Substitutions in a minibinder against a CheW-like domain

The starting design was a 77-residue minibinder, modelled with one helix and an extended loop lying against a CheW-like domain-containing protein from a Planctomycetota bacterium. All structures and effects on binding described here were computed, not measured.

Target sequence: MSTHGQQITLCTIRLDGQIYGIDMLAIREANQSTPSIRVPGSPPEVLGLVNLRGSIYLLLDIRRMLGLPEKKMTSDDLLVVFRPSQGESFGILVDSLDETMVVPARLVTPREPDSSGSPISGIILGKDESFSMISPELMYRRAKTLLGNSKQPPVQNSSASLEKLA

Starting design: GPVIKIIFDADGLPIFSLDLKKKPGQTDEEYAKEIYKYMLVLLKFVFGSEEIKKNPKGYKIPVIVNGKPYVYIPKIN

Co-folded model of the target and the binder:
Amino acid sequence: MSTHGQQITLCTIRLDGQIYGIDMLAIREANQSTPSIRVPGSPPEVLGLVNLRGSIYLLLDIRRMLGLPEKKMTSDDLLVVFRPSQGESFGILVDSLDETMVVPARLVTPREPDSSGSPISGIILGKDESFSMISPELMYRRAKTLLGNSKQPPVQNSSASLEKLA
Amino acid sequence: GPVIKIIFDADGLPIFSLDLKKKPGQTDEEYAKEIYKYMLVLLKFVFGSEEIKKNPKGYKIPVIVNGKPYVYIPKIN
Repeated sequence: MSTHGQQITLCTIRLDGQIYGIDMLAIREANQSTPSIRVPGSPPEVLGLVNLRGSIYLLLDIRRMLGLPEKKMTSDDLLVVFRPSQGESFGILVDSLDETMVVPARLVTPREPDSSGSPISGIILGKDESFSMISPELMYRRAKTLLGNSKQPPVQNSSASLEKLA
Repeated sequence: GPVIKIIFDADGLPIFSLDLKKKPGQTDEEYAKEIYKYMLVLLKFVFGSEEIKKNPKGYKIPVIVNGKPYVYIPKIN
């Protein structure tokens, strides 16, 4: 910890005109968007899979997780890939990646995770405005739960089931 | 048509299909391996990389192309 011991570096993103904060340490990279492959039958919070220079990431619909209006993916979207401390890397699409700022950690009012599956982890109270912090780990947990809830009954004797896949 | 569904025999993972088409000049084996790579990402999301590492053979990913099965044992890192 620096002499300011209780500081966090965050990055702001914009979604549907609203600003959100993300811990900079959770961001692996940010790139121009690339075409994704759909996964029919997946939960609506899963946009698909993207291959970014040989690395494949699940692409999550952060707007839907936040209850924001649906937006069709475009080449103008910015792809942000996360490195969560627990779980798997994944990506989201945002309108823009705006500013980096260093704030005292005490300005973050934590929000306890609840059963709603909200990815919001806290609120930062700024001089001119406040904005929500989003947590890649809460996004990951929501997606894992949703994908698990799409389960089908196990297929007995997989050889017969494999033949049906052809 | 070109969408391949993979049945995970690991206890209730839903049957997913991918909207991934075979490319001109791609061999069936190359196509199957590409499908496997995408399926592995989904498998890791549902079960977690650590769980799969404990018993990779319990999470085999079968991919069938033109009636021929290609069966992959997950490889993580």

The binder's first helix laid Y38, V41, L42, F45 and V46 on a largely nonpolar target surface that included L49, I56, L58, F90 and L147. Binder loop residues F16 to L20 ran alongside target I37 to S42. Binder K44 and S49 met target E88, and the binder's strands reached the target's C-terminal region.

The first variant changed L to S at position 13, F to H at 16, L to F at 20 and P to L at 62. It was a poorer predicted binder than the start. Binder F16 had rested against target V39, G41, S42 and L147, whereas H16, in a shifted pose, only grazed target P153 and P154. The smaller, more polar ring may have suited that site less well, although the other substitutions could have contributed.

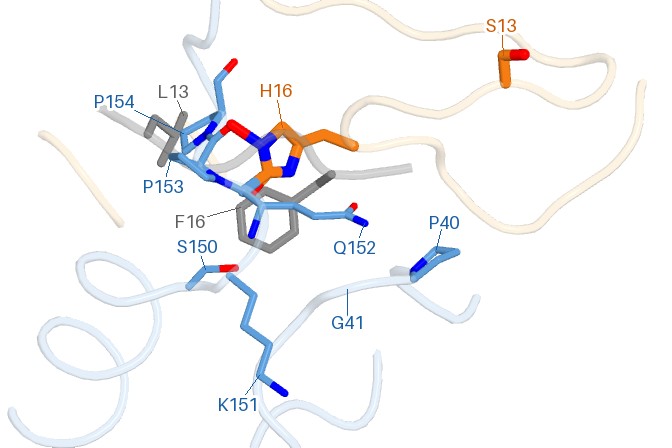
F to H at binder position 16 and L to S at 13 near target G41, P153 and P154, with old side chains gray, new ones orange and target residues blue. Here and below, any dashes link polar atoms that lie close in one sampled model; some don't hold up in repeat predictions, and the text doesn't count them.

Changing I to A at position 15 and V to I at 46 increased predicted affinity, and this variant became the best design so far. Binder residue 15 traded a marginal contact with target Q152 for one with G41. Binder I46 lay against target L147, as the valine had. Its extra carbon may have filled that nonpolar contact better, but the two substitutions were not separated.

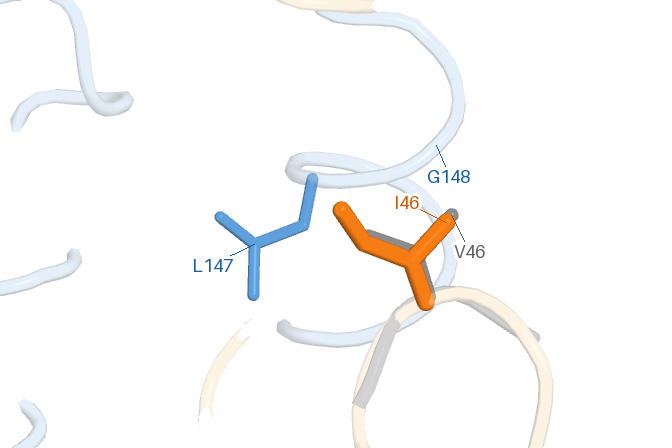
V to I at binder position 46, with target L147 and G148.

With F to Y at position 16 and G to K at 58, computed binding was essentially unchanged, and neither was kept. Binder Y16 retained the phenylalanine's contacts and added hydrogen bonds to target S150 and the L147 backbone, while binder K58 made no lasting contact. The contacts did not explain why the added bonds brought no gain.

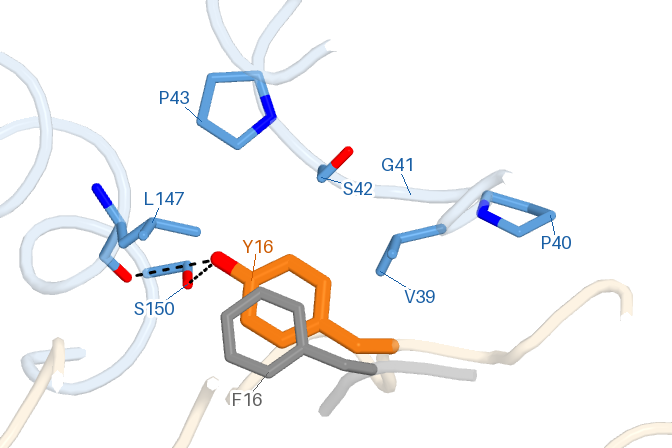
F to Y at binder position 16, with target V39, G41, S42, L147 and S150.

The next variant combined K to E at position 5, F to Y at 16, K to E at 37 and P to I at 62. It was a better predicted binder, and all four were carried forward. Binder Y16 again hydrogen-bonded to the target L147 backbone, and I62 gained a nonpolar contact with target L162. Binder residue 5 left target L165, and residue 37 still only brushed target I56. The pose shifted, bringing binder S17, Y38 and V41 against target P40, N51 and Y57, respectively, at the cost of two helix contacts. Since Y16 had appeared earlier without a gain, it could not be credited alone.

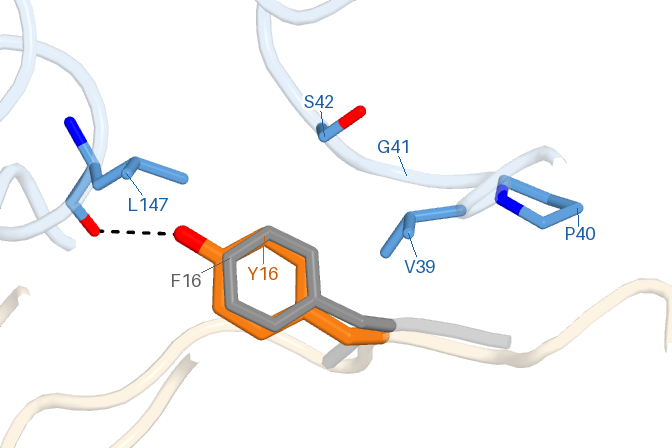
F to Y at binder position 16, with the old binder laid onto the new pose near target V39, G41, S42 and L147.

Substituting L to E at position 13, D to E at 19, Y to K at 38 and I to V at 62 sent computed binding sharply down. Binder E19 preserved the salt bridge to target R38. Binder K38 still reached target I37, L49 and I56 but lost N51, and V62 scarcely reached target L162. Replacing a broad ring with a charged chain on a mostly nonpolar patch was a plausible cost.

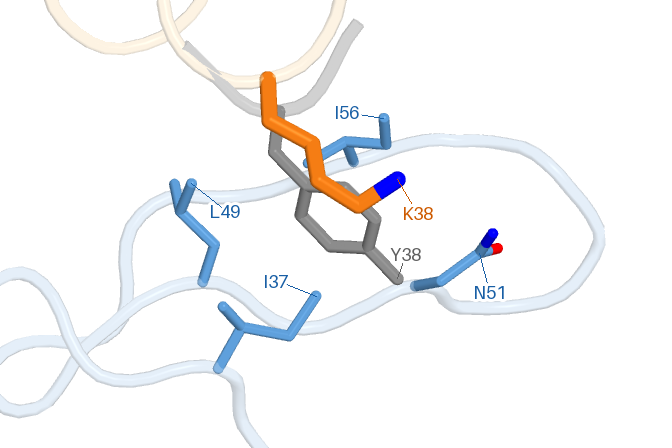
Y to K at binder position 38, with target I37, L49, N51 and I56.

Predicted affinity decreased greatly with A to I at position 15, E to D at 37, Y to D at 38 and V to A at 71. Of the tyrosine's target partners, binder D38 kept only L49, and binder S17 lost its backbone hydrogen bond to target P40. Aspartate was probably too short and polar to cover the patch. The other substituted residues had little or no target contact.

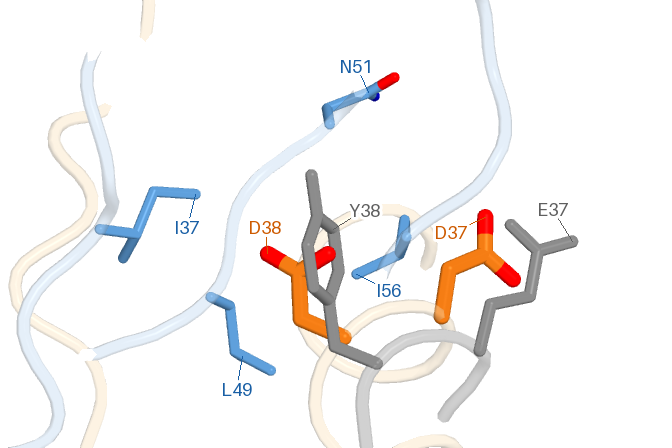
Y to D at binder position 38 and E to D at 37, with target I37, L49, N51 and I56.

A variant with Y to F at position 38 and L to K at 42 was a much poorer predicted binder. It could not be placed reliably on the target, so its contacts were unknown. Binder L42 had touched target L147, and a charge there may have been disruptive, but loss of the Y38 hydroxyl could also have mattered.

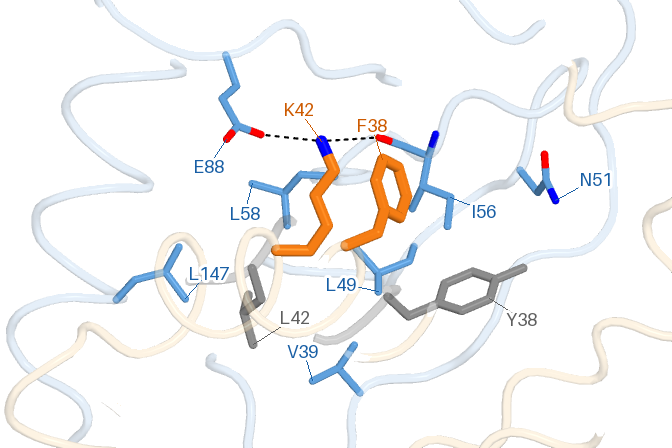
L to K at binder position 42 and Y to F at 38, with target L49, N51, I56 and L147.

When G to L at position 12 accompanied I to V at 46, computed binding went down steeply. Binder V46 still met target L147, but residue 12 lost its light contacts with target G148 and S150. The pose moved, and binder Y16 left target V39, G41 and S42. Valine had served in the starting design, so disturbance of the loop by replacing its flexible glycine may have been part of the cause.

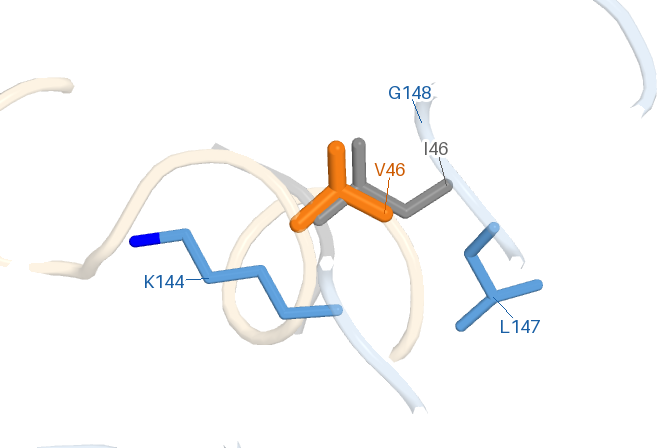
I to V at binder position 46, with target K144, L147 and G148.

The pairing of L to H at position 13 and I to W at 46 produced a large decrease in predicted affinity. Binder H13 made no persistent contact. W46 stayed on target L147 and gained a backbone hydrogen bond with target K144, yet binder L42 came away from target L147 and S17 from target P40. The bulky indole may have displaced the binder.

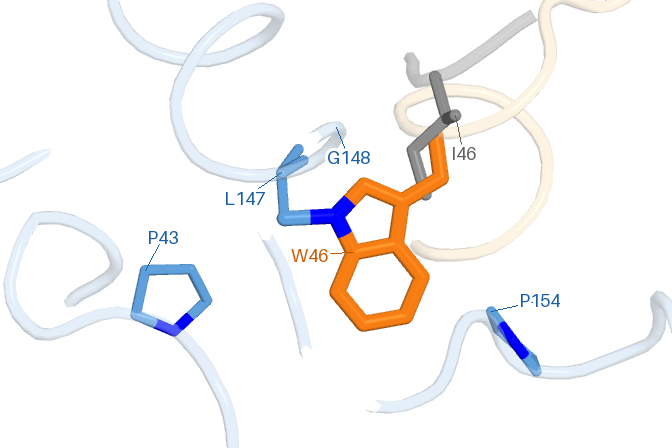
I to W at binder position 46, with target P43, L147 and G148.

Changing F to H at position 45 and I to V at 62 gave a far poorer predicted binder. Binder F45 had nestled among target L58, F90, Y140, A143, K144 and L147. H45 hydrogen-bonded to target Y140 and the S89 backbone but lost F90, A143, K144 and L147, while V62 lost target L162. The polar bonds apparently did not make up for the lost nonpolar packing.

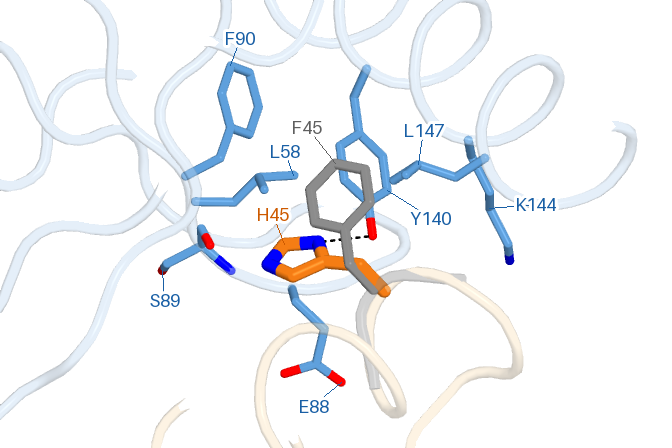
F to H at binder position 45, with target L58, S89, F90, Y140 and L147.

With K to Y at position 44 and I to Q at 46, computed binding went down substantially. Binder Y44 remained against target E88 but lacked lysine's complementary charge. Binder Q46 exchanged side-chain packing against target L147 for a hydrogen bond to its backbone. Either change could have contributed, the latter by removing a hydrophobic partner from the target leucine.

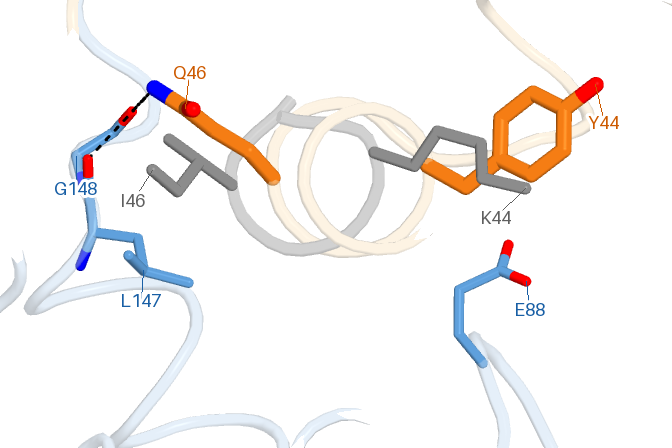
I to Q at binder position 46 and K to Y at 44, with target E88 and L147.

Another variant carried F to Y at position 8, G to K at 12, S to T at 17 and S to K at 49, and its predicted affinity decreased. Binder Y8 stayed clear of the target, K12 met target Q152, and T17 kept the serine's contacts with target P40. Binder K49 touched target E88 without the serine's hydrogen bonds, and Y16 lost its bond to target L147. These missing bonds may have explained the decline.

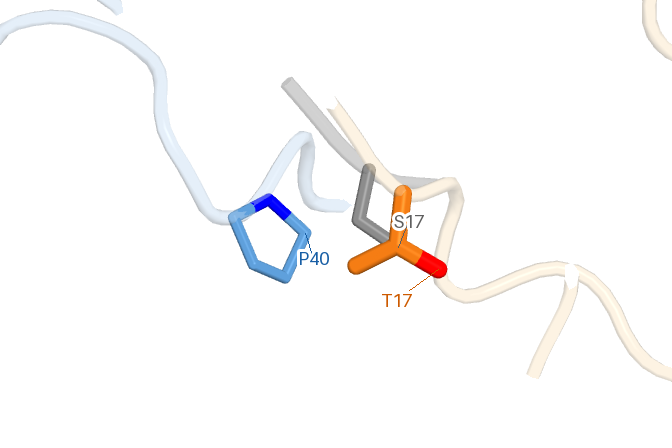
S to T at binder position 17, with target P40.

Substituting D to Y at position 19 and L to W at 20 made the design a much poorer predicted binder. Binder D19 had held target R38 through a salt bridge and a backbone hydrogen bond, and Y19 kept neither. W20 still touched target I37, but binder S17 and L18 lost their partners, suggesting that the bulkier loop no longer lay flush.

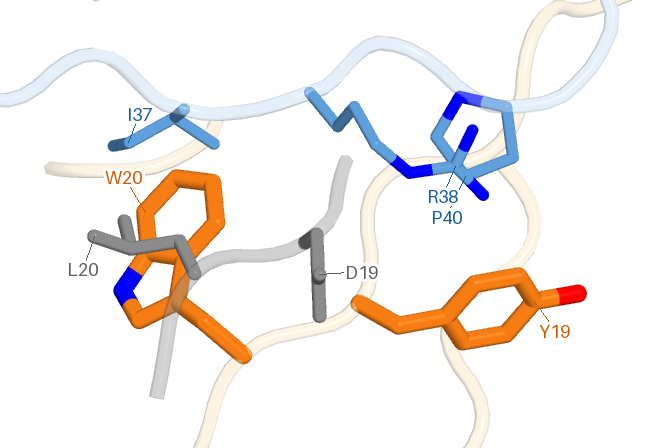
D to Y at binder position 19 and L to W at 20, with target I37, R38 and P40.

Computed binding went far down with Y to W at position 16 and D to W at 19. Binder W16 retained only target V39, perhaps being too large for the tyrosine's site. W19 kept the backbone bond to target R38 but could not form the salt bridge, and binder S17 detached from target P40.

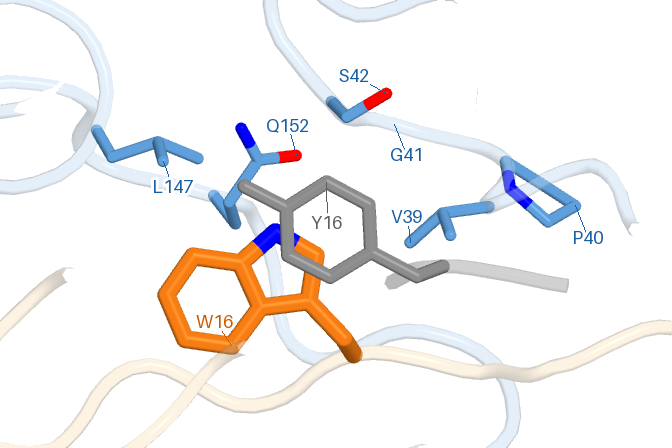
Y to W at binder position 16, with target V39, G41, S42 and L147.

A variant with L to I at position 13 and F to Q at 45 showed a large decrease in predicted affinity, and its placement was too uncertain to assign contacts. Binder L13 had been peripheral, so losing the F45 ring from its nonpolar pocket was the likelier cause, consistent with the histidine variant.

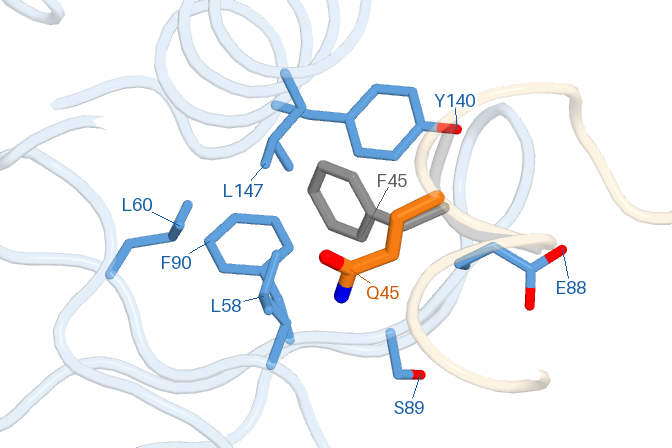
F to Q at binder position 45, with the variant laid onto the earlier design's pose near target L58, F90, Y140 and L147.

The best design overall was the fourth variant, a far better predicted binder than the start, with a confidently modelled interface. It carried K to E at positions 5 and 37, I to A at 15, F to Y at 16, V to I at 46 and P to I at 62.

Final design: GPVIEIIFDADGLPAYSLDLKKKPGQTDEEYAKEIYEYMLVLLKFIFGSEEIKKNPKGYKIIVIVNGKPYVYIPKIN

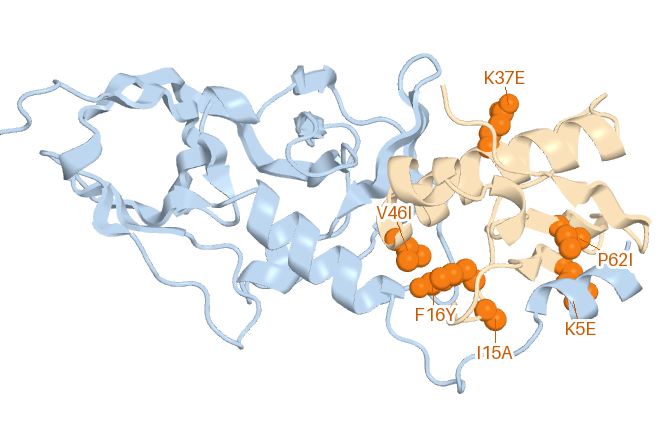
The final complex, with the target pale blue, the binder pale orange and side chains that differ from the start as orange spheres.

Although substitutions were always tested in groups, the predictions favored a nonpolar helix face: phenylalanine at binder position 45 in the pocket around target L58, F90 and Y140, tyrosine at 38 over target I37, L49 and I56, and leucine at 42 and isoleucine at 46 against target L147. In the loop they favored tyrosine or phenylalanine at 16, backbone pairing from 17 and 19, and an acidic residue at 19 facing target R38. Binder K44 and S49 beside target E88, and I62 against target L162, completed the preferred interface. The predictions argued against charged or more polar replacements on the nonpolar face, even when these added hydrogen bonds, against oversized rings at 16, 19, 20 or 46, and against replacing binder G12.